Mutating an antibody against a cyanobacterial phage protein

The target is a phage protein from Cyanophyceae, the cyanobacteria, and the sequence used here may be just one domain of it. Its binding site consists mostly of strands and loops, with hydrophobic side chains set among polar and charged ones.

The target sequence: MKVGDLVRLKQPFRPTITSPETFYFGKVAGIIATESDPEVLVYLCNSDGSEIYVDELGYQAIYSFRLDEVEC

The starting binder, an antibody Fv: VH: EVQLVESGGGLIQPGGSLRLSCSASEFLFEGQYLTWVRQAPGKGLEWVSIIRNSTSVEYADSVKGRFSISRDDSRNTLYLQMNSLRAEDTAVYYCARGIIYDFRGVLIMTVDIWGQGTMVTVSS VL: QSALTQPPSASGSPGQSVTISCTGTRSDLGDDGYVSWYQQHPGKAPKLIISETNKRPSGVPARFSGSKSGNRASLTVSGLQTEDEADYYCSSLDRKLFVVVFGTGTKVTVL

Co-folded model of the target and the binder:
């Protein structure tokens, strides 16, 4: 797994409780290696990574997941 | 106006424990990056811990193994459990909201909402 | 643990300009990095005054401006006023842990 990879979220994710949008895919923006709980930071995106989620404040916000919560 | 309010600071002996709390007005913690930043008297700002929108957490090396960050989204409350306190942990502790986002292909972090701080004094 | 270096103090007379530097490593501020700046008055919490190196949040006076070249960022306070007397911190993203890193801080005195 590396930056730029497309990953599938094992559980659909809603970035905020006030938005109806649900995401099934992420594009890797960063990787945090830890001894016991490695993580991936992602943009939320559509199935081919061509459309990146922009939040209601206009940010391409980054979300974190444990490595076991995503699949390549 | 959006505000964060810390509580639970006080005077404690070395080796003791304290639990800090932080609550928000006018926004929900769910889905937010939340952080603790401390400032020793007369010194600069030092990042302490972060909890991300998942259950992921990170700690500064100086507190790793002694401090534990957590949140209870149903109570809209952030916590910092501080164990095995030392004199060098004496500081004002700020609760704050962080945002990580992409700007022009580069990841940025800002800390845009700060609490008023709560004082922790560790002294015999 | 701070990777960003600032001068400990700076001063100016009312109406003049003060520039504060913030120097990091290539991993923090290199050619691609961005900086934020925080203002802190005595006994108060820090307040974000610059993000994205040069963007002012709503309500921040236009006399605050930021710039960056390489691993060195600058905050300039033009038209210095007595209320600008405060401590100023730069910050960036730690790219290994994805957490905030603060500068060492600069005390600005208005003479």
């Amino acid at each position: 797994m590396k930056v730029g990879d497309l990953v599938r979220l094992k559980q659909p994710f809603r970035p905020t409780i006030t938005s109806p949008e649900t995401f099934y895919f992420g594009k890797v923006a960063g990787i945090i290696a830890t001894e016991s709980d490695p993580e991936v930071l992602v943009y939320l995106c559509n199935s081919d990574g061509s459309e990146i989620y922009v939040d209601e404040l206009g940010y391409q916000a980054i979300y974190s997941f444990r490595l076991d919560e995503v699949e390549c | 106006e959006v505000q964060l309010v810390e509580s639970g600071g006080g005077l404690i002996q070395p080796g003791g424990s304290l639990r800090l709390s932080c609550s928000a007005s006018e926004f929900l913690f769910e889905g937010q990056y939340l952080t603790w930043v401390r400032q020793a008297p007369g010194k600069g700002l030092e990042w302490v811990s972060i909890i991300r929108n998942s259950t992921s957490v990170e700690y500064a090396d100086s507190v790793k193994g002694r401090f534990s960050i957590s949140r209870d989204d149903s109570r809209n409350t952030l916590y910092l459990q501080m164990n095995s306190l030392r004199a060098e942990d004496t500081a004002v502790y700020y609760c704050a909201r962080g945002i990580i986002y992409d700007f022009r292909g580069v990841l940025i972090m800002t800390v845009d909402i700060w609490g008023q701080g709560t004082m922790v004094t560790v002294s015999s | 643990q701070s990777a960003l270096t600032q001068p400990p103090s700076a001063s100016g007379s009312p109406g003049q300009s003060v520039t504060i530097s913030c120097t990091g490593t290539r991993s923090d501020l290199g050619d691609d990095g961005y900086v934020s700046w925080y203002q802190q008055h005595p006994g108060k919490a820090p307040k974000l005054i610059i993000s994205e190196t040069n963007k002012r949040p709503s309500g921040v006076p236009a006399r605050f401006s930021g710039s960056k070249s390489g691993n060195r960022a600058s905050l300039t306070v033009s038209g210095l006023q007595t209320e600008d007397e405060a401590d100023y911190y730069c910050s960036s993203l730690d790219r290994k842990l994805f957490v905030v890193v603060f500068g060492t801080g600069t005390k600005v005195t208005v003479l």

Every structure and binding effect below comes from computation, and none has been measured. Binder residues are labelled VH or VL and numbered sequentially along each chain. Each variant is built on, and compared with, the best design so far, called the parent sequence.

We begin with VH p.Glu58Leu in CDR-H2 and VL p.Leu97Val in CDR-L3. Both original residues graze target Ile32, and the glutamate also brushes target Thr34. The pair is predicted to make a poorer binder than the parent sequence and is dropped. No reliable bound structure emerges, so contacts cannot explain why.

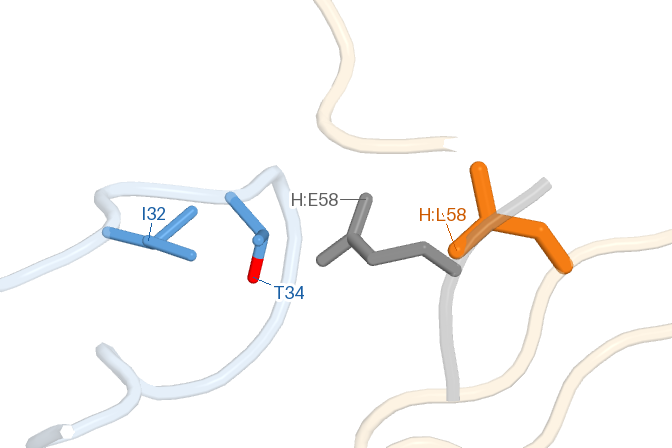
VH p.Glu58Leu beside target Ile32 and Thr34, with the old side chain gray, the new one orange and target residues blue. Only one of the repeated predictions is pictured each time, with dashes for its possible hydrogen bonds; a bond that most other predictions lack is treated as absent in the text.

Next come VH p.Ser54Arg, p.Gly98Pro and p.Asp102Thr, with VL p.Leu97Gly. The serine hydrogen-bonds to target Ser64, and the aspartate to target Tyr43 and the Gln60 backbone. The glycine has no stable contact, and the leucine grazes target Ile32. Predicted binding after these mutations is sharply reduced, and the complex cannot be modelled with confidence. Lost hydrogen bonds or a proline constraining CDR-H3 could be responsible.

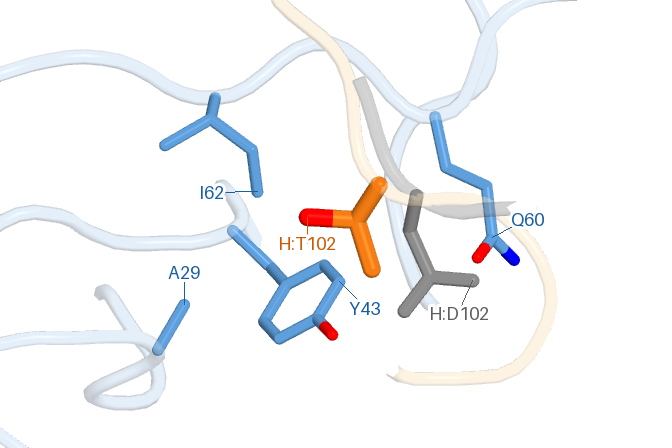
VH p.Asp102Thr, overlaid on the parent's pose, with target Ala29, Tyr43, Gln60 and Ile62.

Another variant combines VH p.Leu28Thr, p.Glu30Arg and p.Tyr33Phe in CDR-H1 with VH p.Ile99Val in CDR-H3. The leucine rests on target Ile17, which the glutamate just reaches. The tyrosine hydrogen-bonds to the backbone of target Ile62, and the isoleucine lies against target Tyr59. All told, this variant is predicted to bind more strongly, and it becomes the parent sequence.

VH Phe33 gives up the hydrogen bond and settles against target Tyr63 and Ser64. VH Thr28 still meets target Ile17, VH Arg30 brushes target Arg14, and VH Val99 has no lasting contact. The ring may fit better without its hydroxyl, but no single mutation can take the credit.

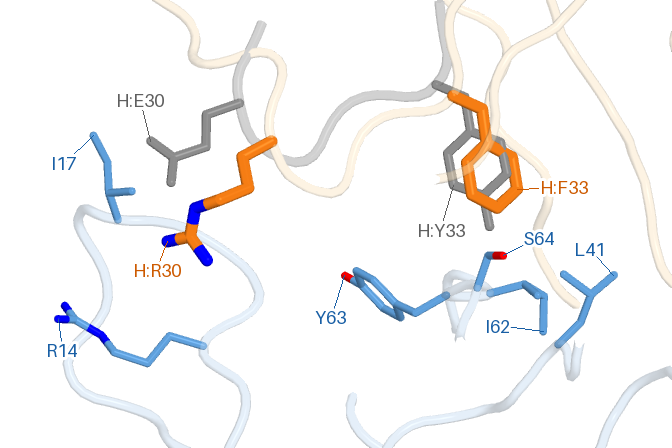
VH p.Tyr33Phe and p.Glu30Arg with target Arg14, Ile17, Ile62, Tyr63 and Ser64.

Now consider VH p.Ser56Tyr, p.Val57Asn, p.Tyr101Leu and p.Leu107Gly. In CDR-H2, the serine touches target Glu39 and the valine has no regular partner. In CDR-H3, the tyrosine meets target Tyr59 and the leucine target Ile62. The computed verdict is much worse binding, with no dependable pose. Shrinking the CDR-H3 side chains plausibly removes useful hydrophobic packing.

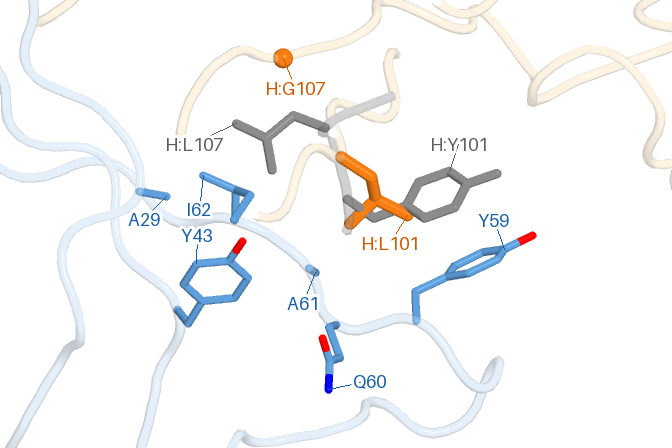
VH p.Tyr101Leu and p.Leu107Gly, overlaid on the parent's pose, near target Tyr43, Tyr59 and Ile62.

VH p.Leu107Phe alone enlarges the side chain resting on target Ile62. This is expected to give a poorer binder than the parent sequence. The ring reaches target Ala29 as well as Ile62, and the antibody shifts, with VH Arg30 forming a salt bridge to target Glu69. Accommodating the ring in this setting may cost more than the added contacts return.

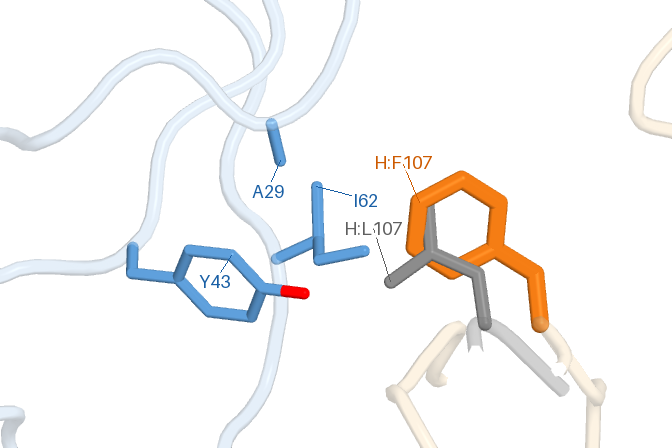
VH p.Leu107Phe with target Ala29, Tyr43 and Ile62.

VH p.Ile100Asn and p.Asp102Arg both alter CDR-H3. The isoleucine lies against target Ile62 and pairs with its backbone, while the aspartate bonds to target Tyr43 and Gln60. Binding after these mutations is expected to fall steeply. No trustworthy pose is available, but a long, positive arginine or a polar asparagine could unsettle the loop's backbone pairing.

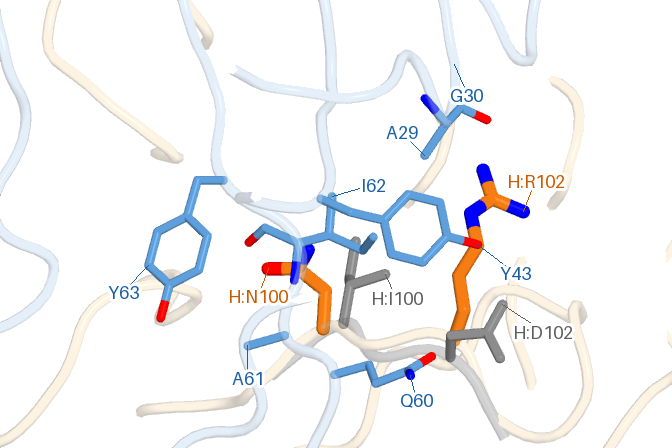
VH p.Asp102Arg and p.Ile100Asn, overlaid on the parent's pose, near target Tyr43, Gln60 and Ile62.

VH p.Asn53Arg replaces a CDR-H2 residue that hydrogen-bonds to target Ser64, while VH p.Ile100Met revisits the contact with target Ile62. Altogether, the variant is predicted to bind far more weakly. The arginine gains a salt bridge to target Glu69, and the methionine keeps the backbone bond while reaching target Leu41. However, CDR-H2 loses packing against target Glu39 and Arg66, and VH Asp102 loses its bond to target Gln60. The longer side chains may disturb their neighbours.

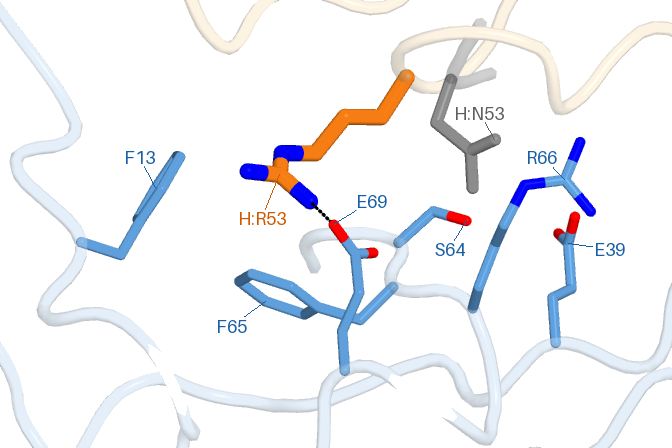
VH p.Asn53Arg with target Ser64, Phe65, Arg66 and Glu69.

VH p.Gly31Asn adds a side chain where CDR-H1 only skims target Tyr63. The modelled verdict is worse binding. The asparagine hydrogen-bonds to the backbone of target Ser64 and nestles against Phe13 and Phe65. But the antibody moves, losing VH Ser56's packing against target Glu39 and the backbone bond to target Gln60. The local gain seems to be paid for elsewhere.

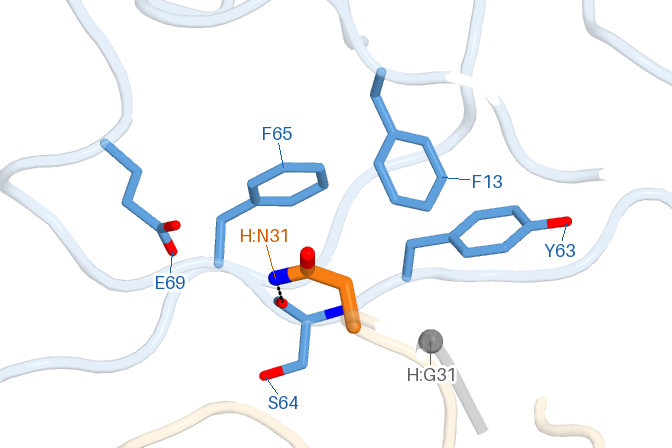
VH p.Gly31Asn with target Phe13, Tyr63, Ser64, Phe65 and Glu69.

VH p.Val57Thr changes a residue with no stable target contact, and its companion, VH p.Tyr101Ile, replaces the ring against target Tyr59. The predicted result is a much poorer binder than the parent sequence. The isoleucine still meets that tyrosine, but the pose changes: CDR-H1 gains contacts while VH Asn53 and Asp102 lose hydrogen bonds. An aromatic ring may position CDR-H3 better, though the threonine could also matter.

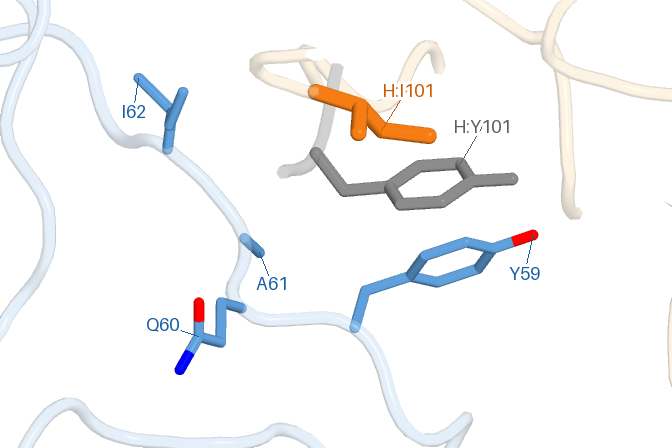
VH p.Tyr101Ile with target Tyr59, Gln60, Ala61 and Ile62.

VH p.Val57Leu comes paired with VL p.Leu97Glu. Of the original residues, only the VL leucine reaches the target, lightly, at Ile32. Predicted binding afterwards is greatly reduced. Neither new residue holds a contact, and the antibody shifts, gaining CDR-H2 contacts but losing the backbone bond to target Gln60. A charge near a hydrophobic patch may be unwelcome, or the VH valine may support its loop.

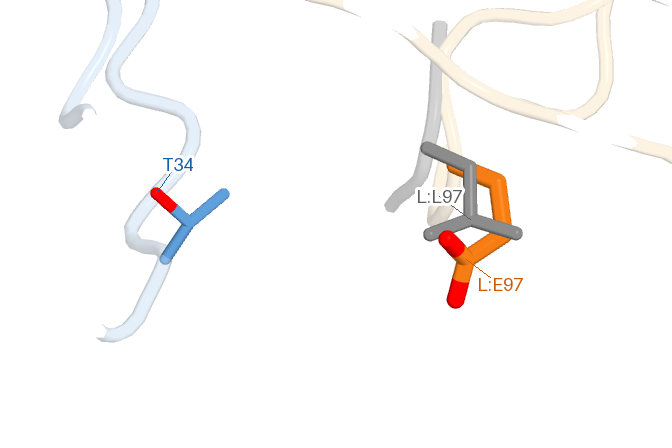
VL p.Leu97Glu with target Thr34.

VH p.Gly31Asn returns, now with VH p.Gln32Asn and p.Asp102Val. The glycine skims target Tyr63, the glutamine has no firm partner, and the aspartate bonds to target Tyr43 and Gln60. All told, the variant is expected to bind more strongly, and all three mutations carry forward.

In a shifted pose, VH Asn31 bonds to target Glu69 and the Ser64 backbone, and VH Asn32 meets target Tyr63. VH Glu26 and Thr28 gain bonds to the target backbone at Ile17 and Arg14. VH Val102 makes only glancing contact, and VH Leu107 loosens from target Ile62. Since VH p.Gly31Asn alone is unfavourable, its companions may permit a pose that relies more on CDR-H1. The bond to target Gln60 appears dispensable here.

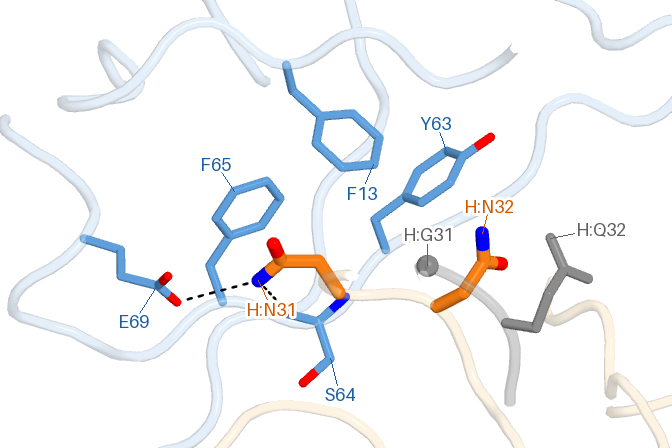
VH p.Gly31Asn and p.Gln32Asn with target Phe13, Tyr63, Ser64, Phe65 and Glu69.

VH p.Ile100Ala trims the residue that contacts target Ile62 through both side chain and backbone. The variant is computed to be a better binder, and it becomes the parent sequence. The backbone hydrogen bond survives while the packing disappears, so no new contact explains the gain. Perhaps a small side chain lets the backbones pair with less strain, which would fit the poor showing of the variants carrying asparagine or methionine here.

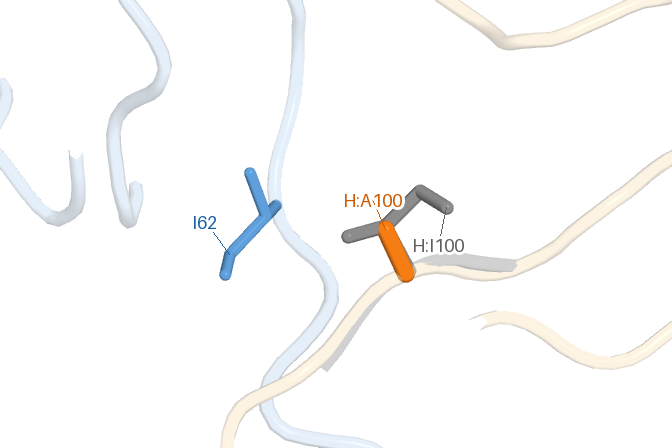
VH p.Ile100Ala with target Ile62.

Next are VH p.Glu26Ser, VH p.Arg97His and VL p.Phe98Leu. The glutamate pairs with the backbone of target Ile17, the arginine brushes target Asp55 and Leu57, and the phenylalanine covers target Ile32 and Leu41. The computed verdict is far worse binding, without a reliable pose. Losing the CDR-L3 ring from that hydrophobic patch is one plausible cause among several.

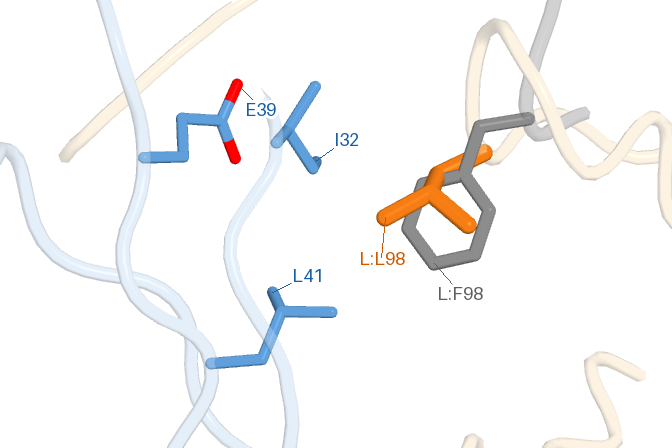
VL p.Phe98Leu with target Ile32, Glu39 and Leu41.

VH p.Leu107Phe reappears alongside VH p.Asp112Ala, also in CDR-H3. The leucine now only grazes target Leu41 and Ile62, while the aspartate touches target Leu57 and sits near target Asp55. The variant is predicted to bind better than the parent sequence, and both mutations are kept.

The new ring lies against target Leu41 and Ile62. VH Arg97 forms a salt bridge with target Asp55, and VH Val102 engages target Tyr43. Removing the aspartate probably relieves repulsion between negative charges, and the earlier shift may have made room for phenylalanine. The alanine could also account for the whole gain.

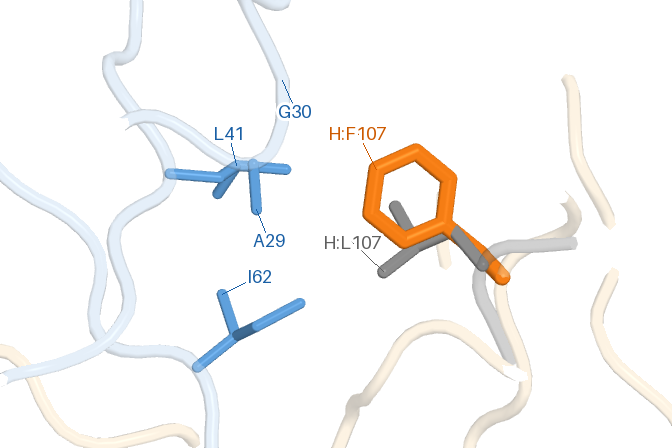
VH p.Leu107Phe with target Ala29, Gly30, Leu41 and Ile62.

VH p.Ile108Val in CDR-H3 and VL p.Asp31Glu in CDR-L1 change residues with no persistent target contact. Predicted binding is essentially unchanged, so the parent sequence stays. Neither replacement engages the target, which probably explains the indifference.

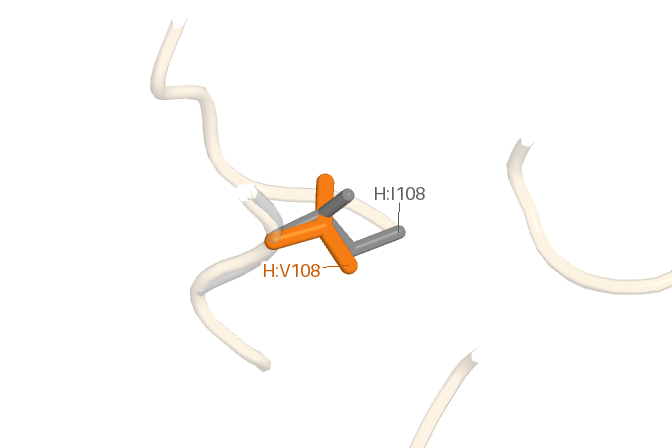
VH p.Ile108Val, with no target residue near enough to draw.

Another variant joins VH p.Arg30Tyr, p.Ser54Asp and p.Phe107Glu. The arginine contacts target Phe13 and the Pro12 backbone, the serine bonds to target Arg66, and the phenylalanine covers target Leu41 and Ile62. Overall, it is predicted to bind much more weakly. The tyrosine bonds to target Glu69, which VH Asn31 releases, and the aspartate forms a salt bridge with target Arg66. The glutamate finds no partner. Uncovering the hydrophobic patch and loosening CDR-H1 probably outweigh the polar gains.

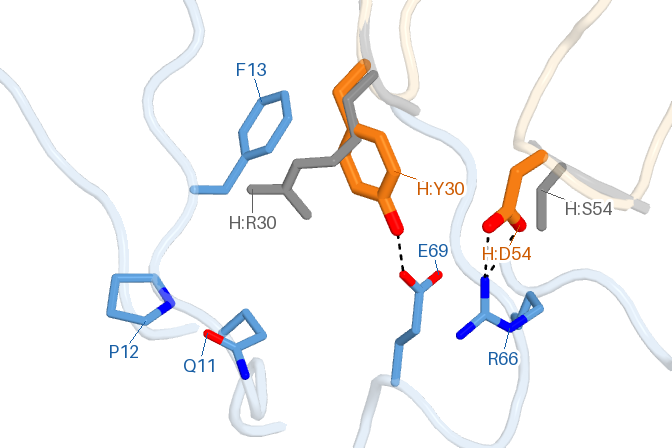
VH p.Arg30Tyr and p.Ser54Asp with target Pro12, Phe13, Arg66 and Glu69.

VL p.Asp31Glu and p.Asp94Glu lengthen acidic residues in CDR-L1 and CDR-L3, neither in regular contact with the target. The modelled verdict is steady binding, and neither mutation is kept. Both glutamates preserve the charge and remain unengaged.

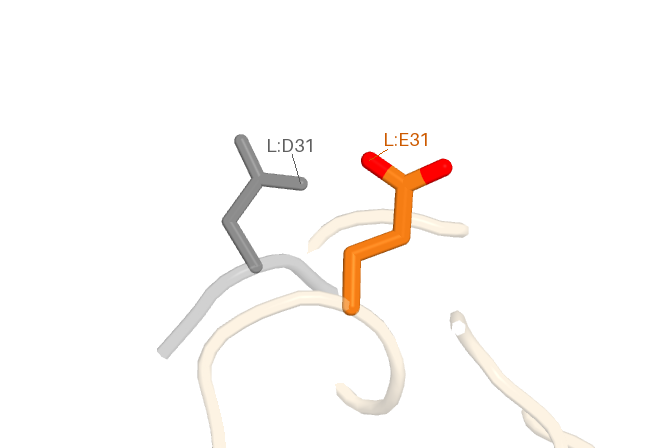
VL p.Asp31Glu, with no target residue within drawing range.

VL p.Thr53Asn swaps a CDR-L2 residue that has no stable target partner. It is expected to be on par with the parent sequence, which is retained. The asparagine forms no lasting contact either, suggesting little role for this position.

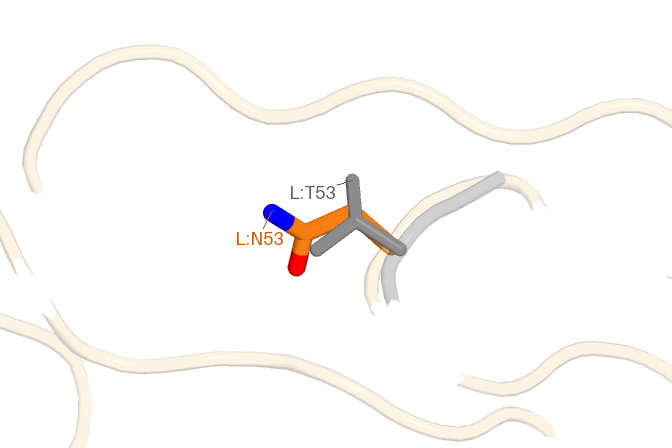
VL p.Thr53Asn, with no target residue close enough to show.

The best design overall carries VH p.Leu28Thr, p.Glu30Arg, p.Gly31Asn, p.Gln32Asn, p.Tyr33Phe, p.Ile99Val, p.Ile100Ala, p.Asp102Val, p.Leu107Phe and p.Asp112Ala, with VL unchanged. It is predicted to bind far better than the starting antibody, and its interface is modelled with confidence.

Its sequence: VH: EVQLVESGGGLIQPGGSLRLSCSASEFTFRNNFLTWVRQAPGKGLEWVSIIRNSTSVEYADSVKGRFSISRDDSRNTLYLQMNSLRAEDTAVYYCARGVAYVFRGVFIMTVAIWGQGTMVTVSS VL: QSALTQPPSASGSPGQSVTISCTGTRSDLGDDGYVSWYQQHPGKAPKLIISETNKRPSGVPARFSGSKSGNRASLTVSGLQTEDEADYYCSSLDRKLFVVVFGTGTKVTVL

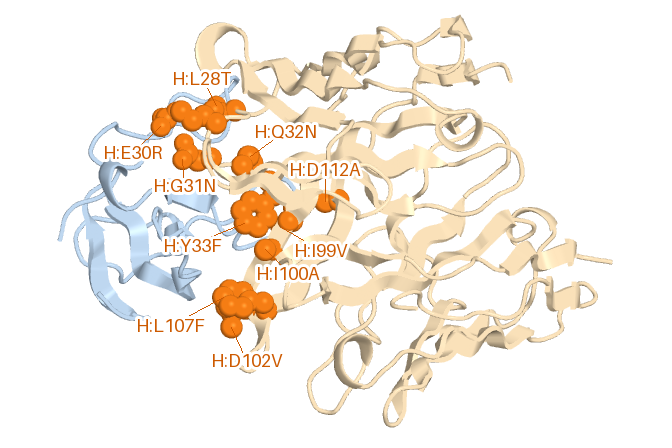
The whole final complex, with the target pale blue, the binder pale orange and side chains that differ from the start as orange spheres.

For this target, the predictions favour a CDR-H1 that hydrogen-bonds to exposed backbone. VH Glu26, Thr28 and Arg30 follow the target loop from Pro12 to Ile17, while the small amides of VH Asn31 and Asn32 and the ring of VH Phe33 cover target Ile62 to Phe65. In CDR-H2, they favour short polar residues at VH 53 to 56, facing target Glu39, Ser64 and Arg66, with VH Arg52 pairing with that glutamate.

In CDR-H3, the favoured pattern is a small residue at VH 100 for backbone pairing with target Ile62, and a positive VH Arg97 with a neutral VH 112 near target Asp55. Aromatic rings cover the hydrophobic surfaces: VH Tyr101 on target Tyr59, VH Phe107 on target Leu41 and Ile62, and VL Phe98 on target Ile32 and Leu41.

The predictions disfavour removing those rings, putting charge against hydrophobic patches or crowding CDR-H2. Every variant altering VH Val57 or VL Leu97 also fares poorly. Most of these preferences come from combined mutations, and context matters: VH Asn31 and Phe107 each weaken predicted binding when tried alone, despite adding contacts, yet both belong to the best design.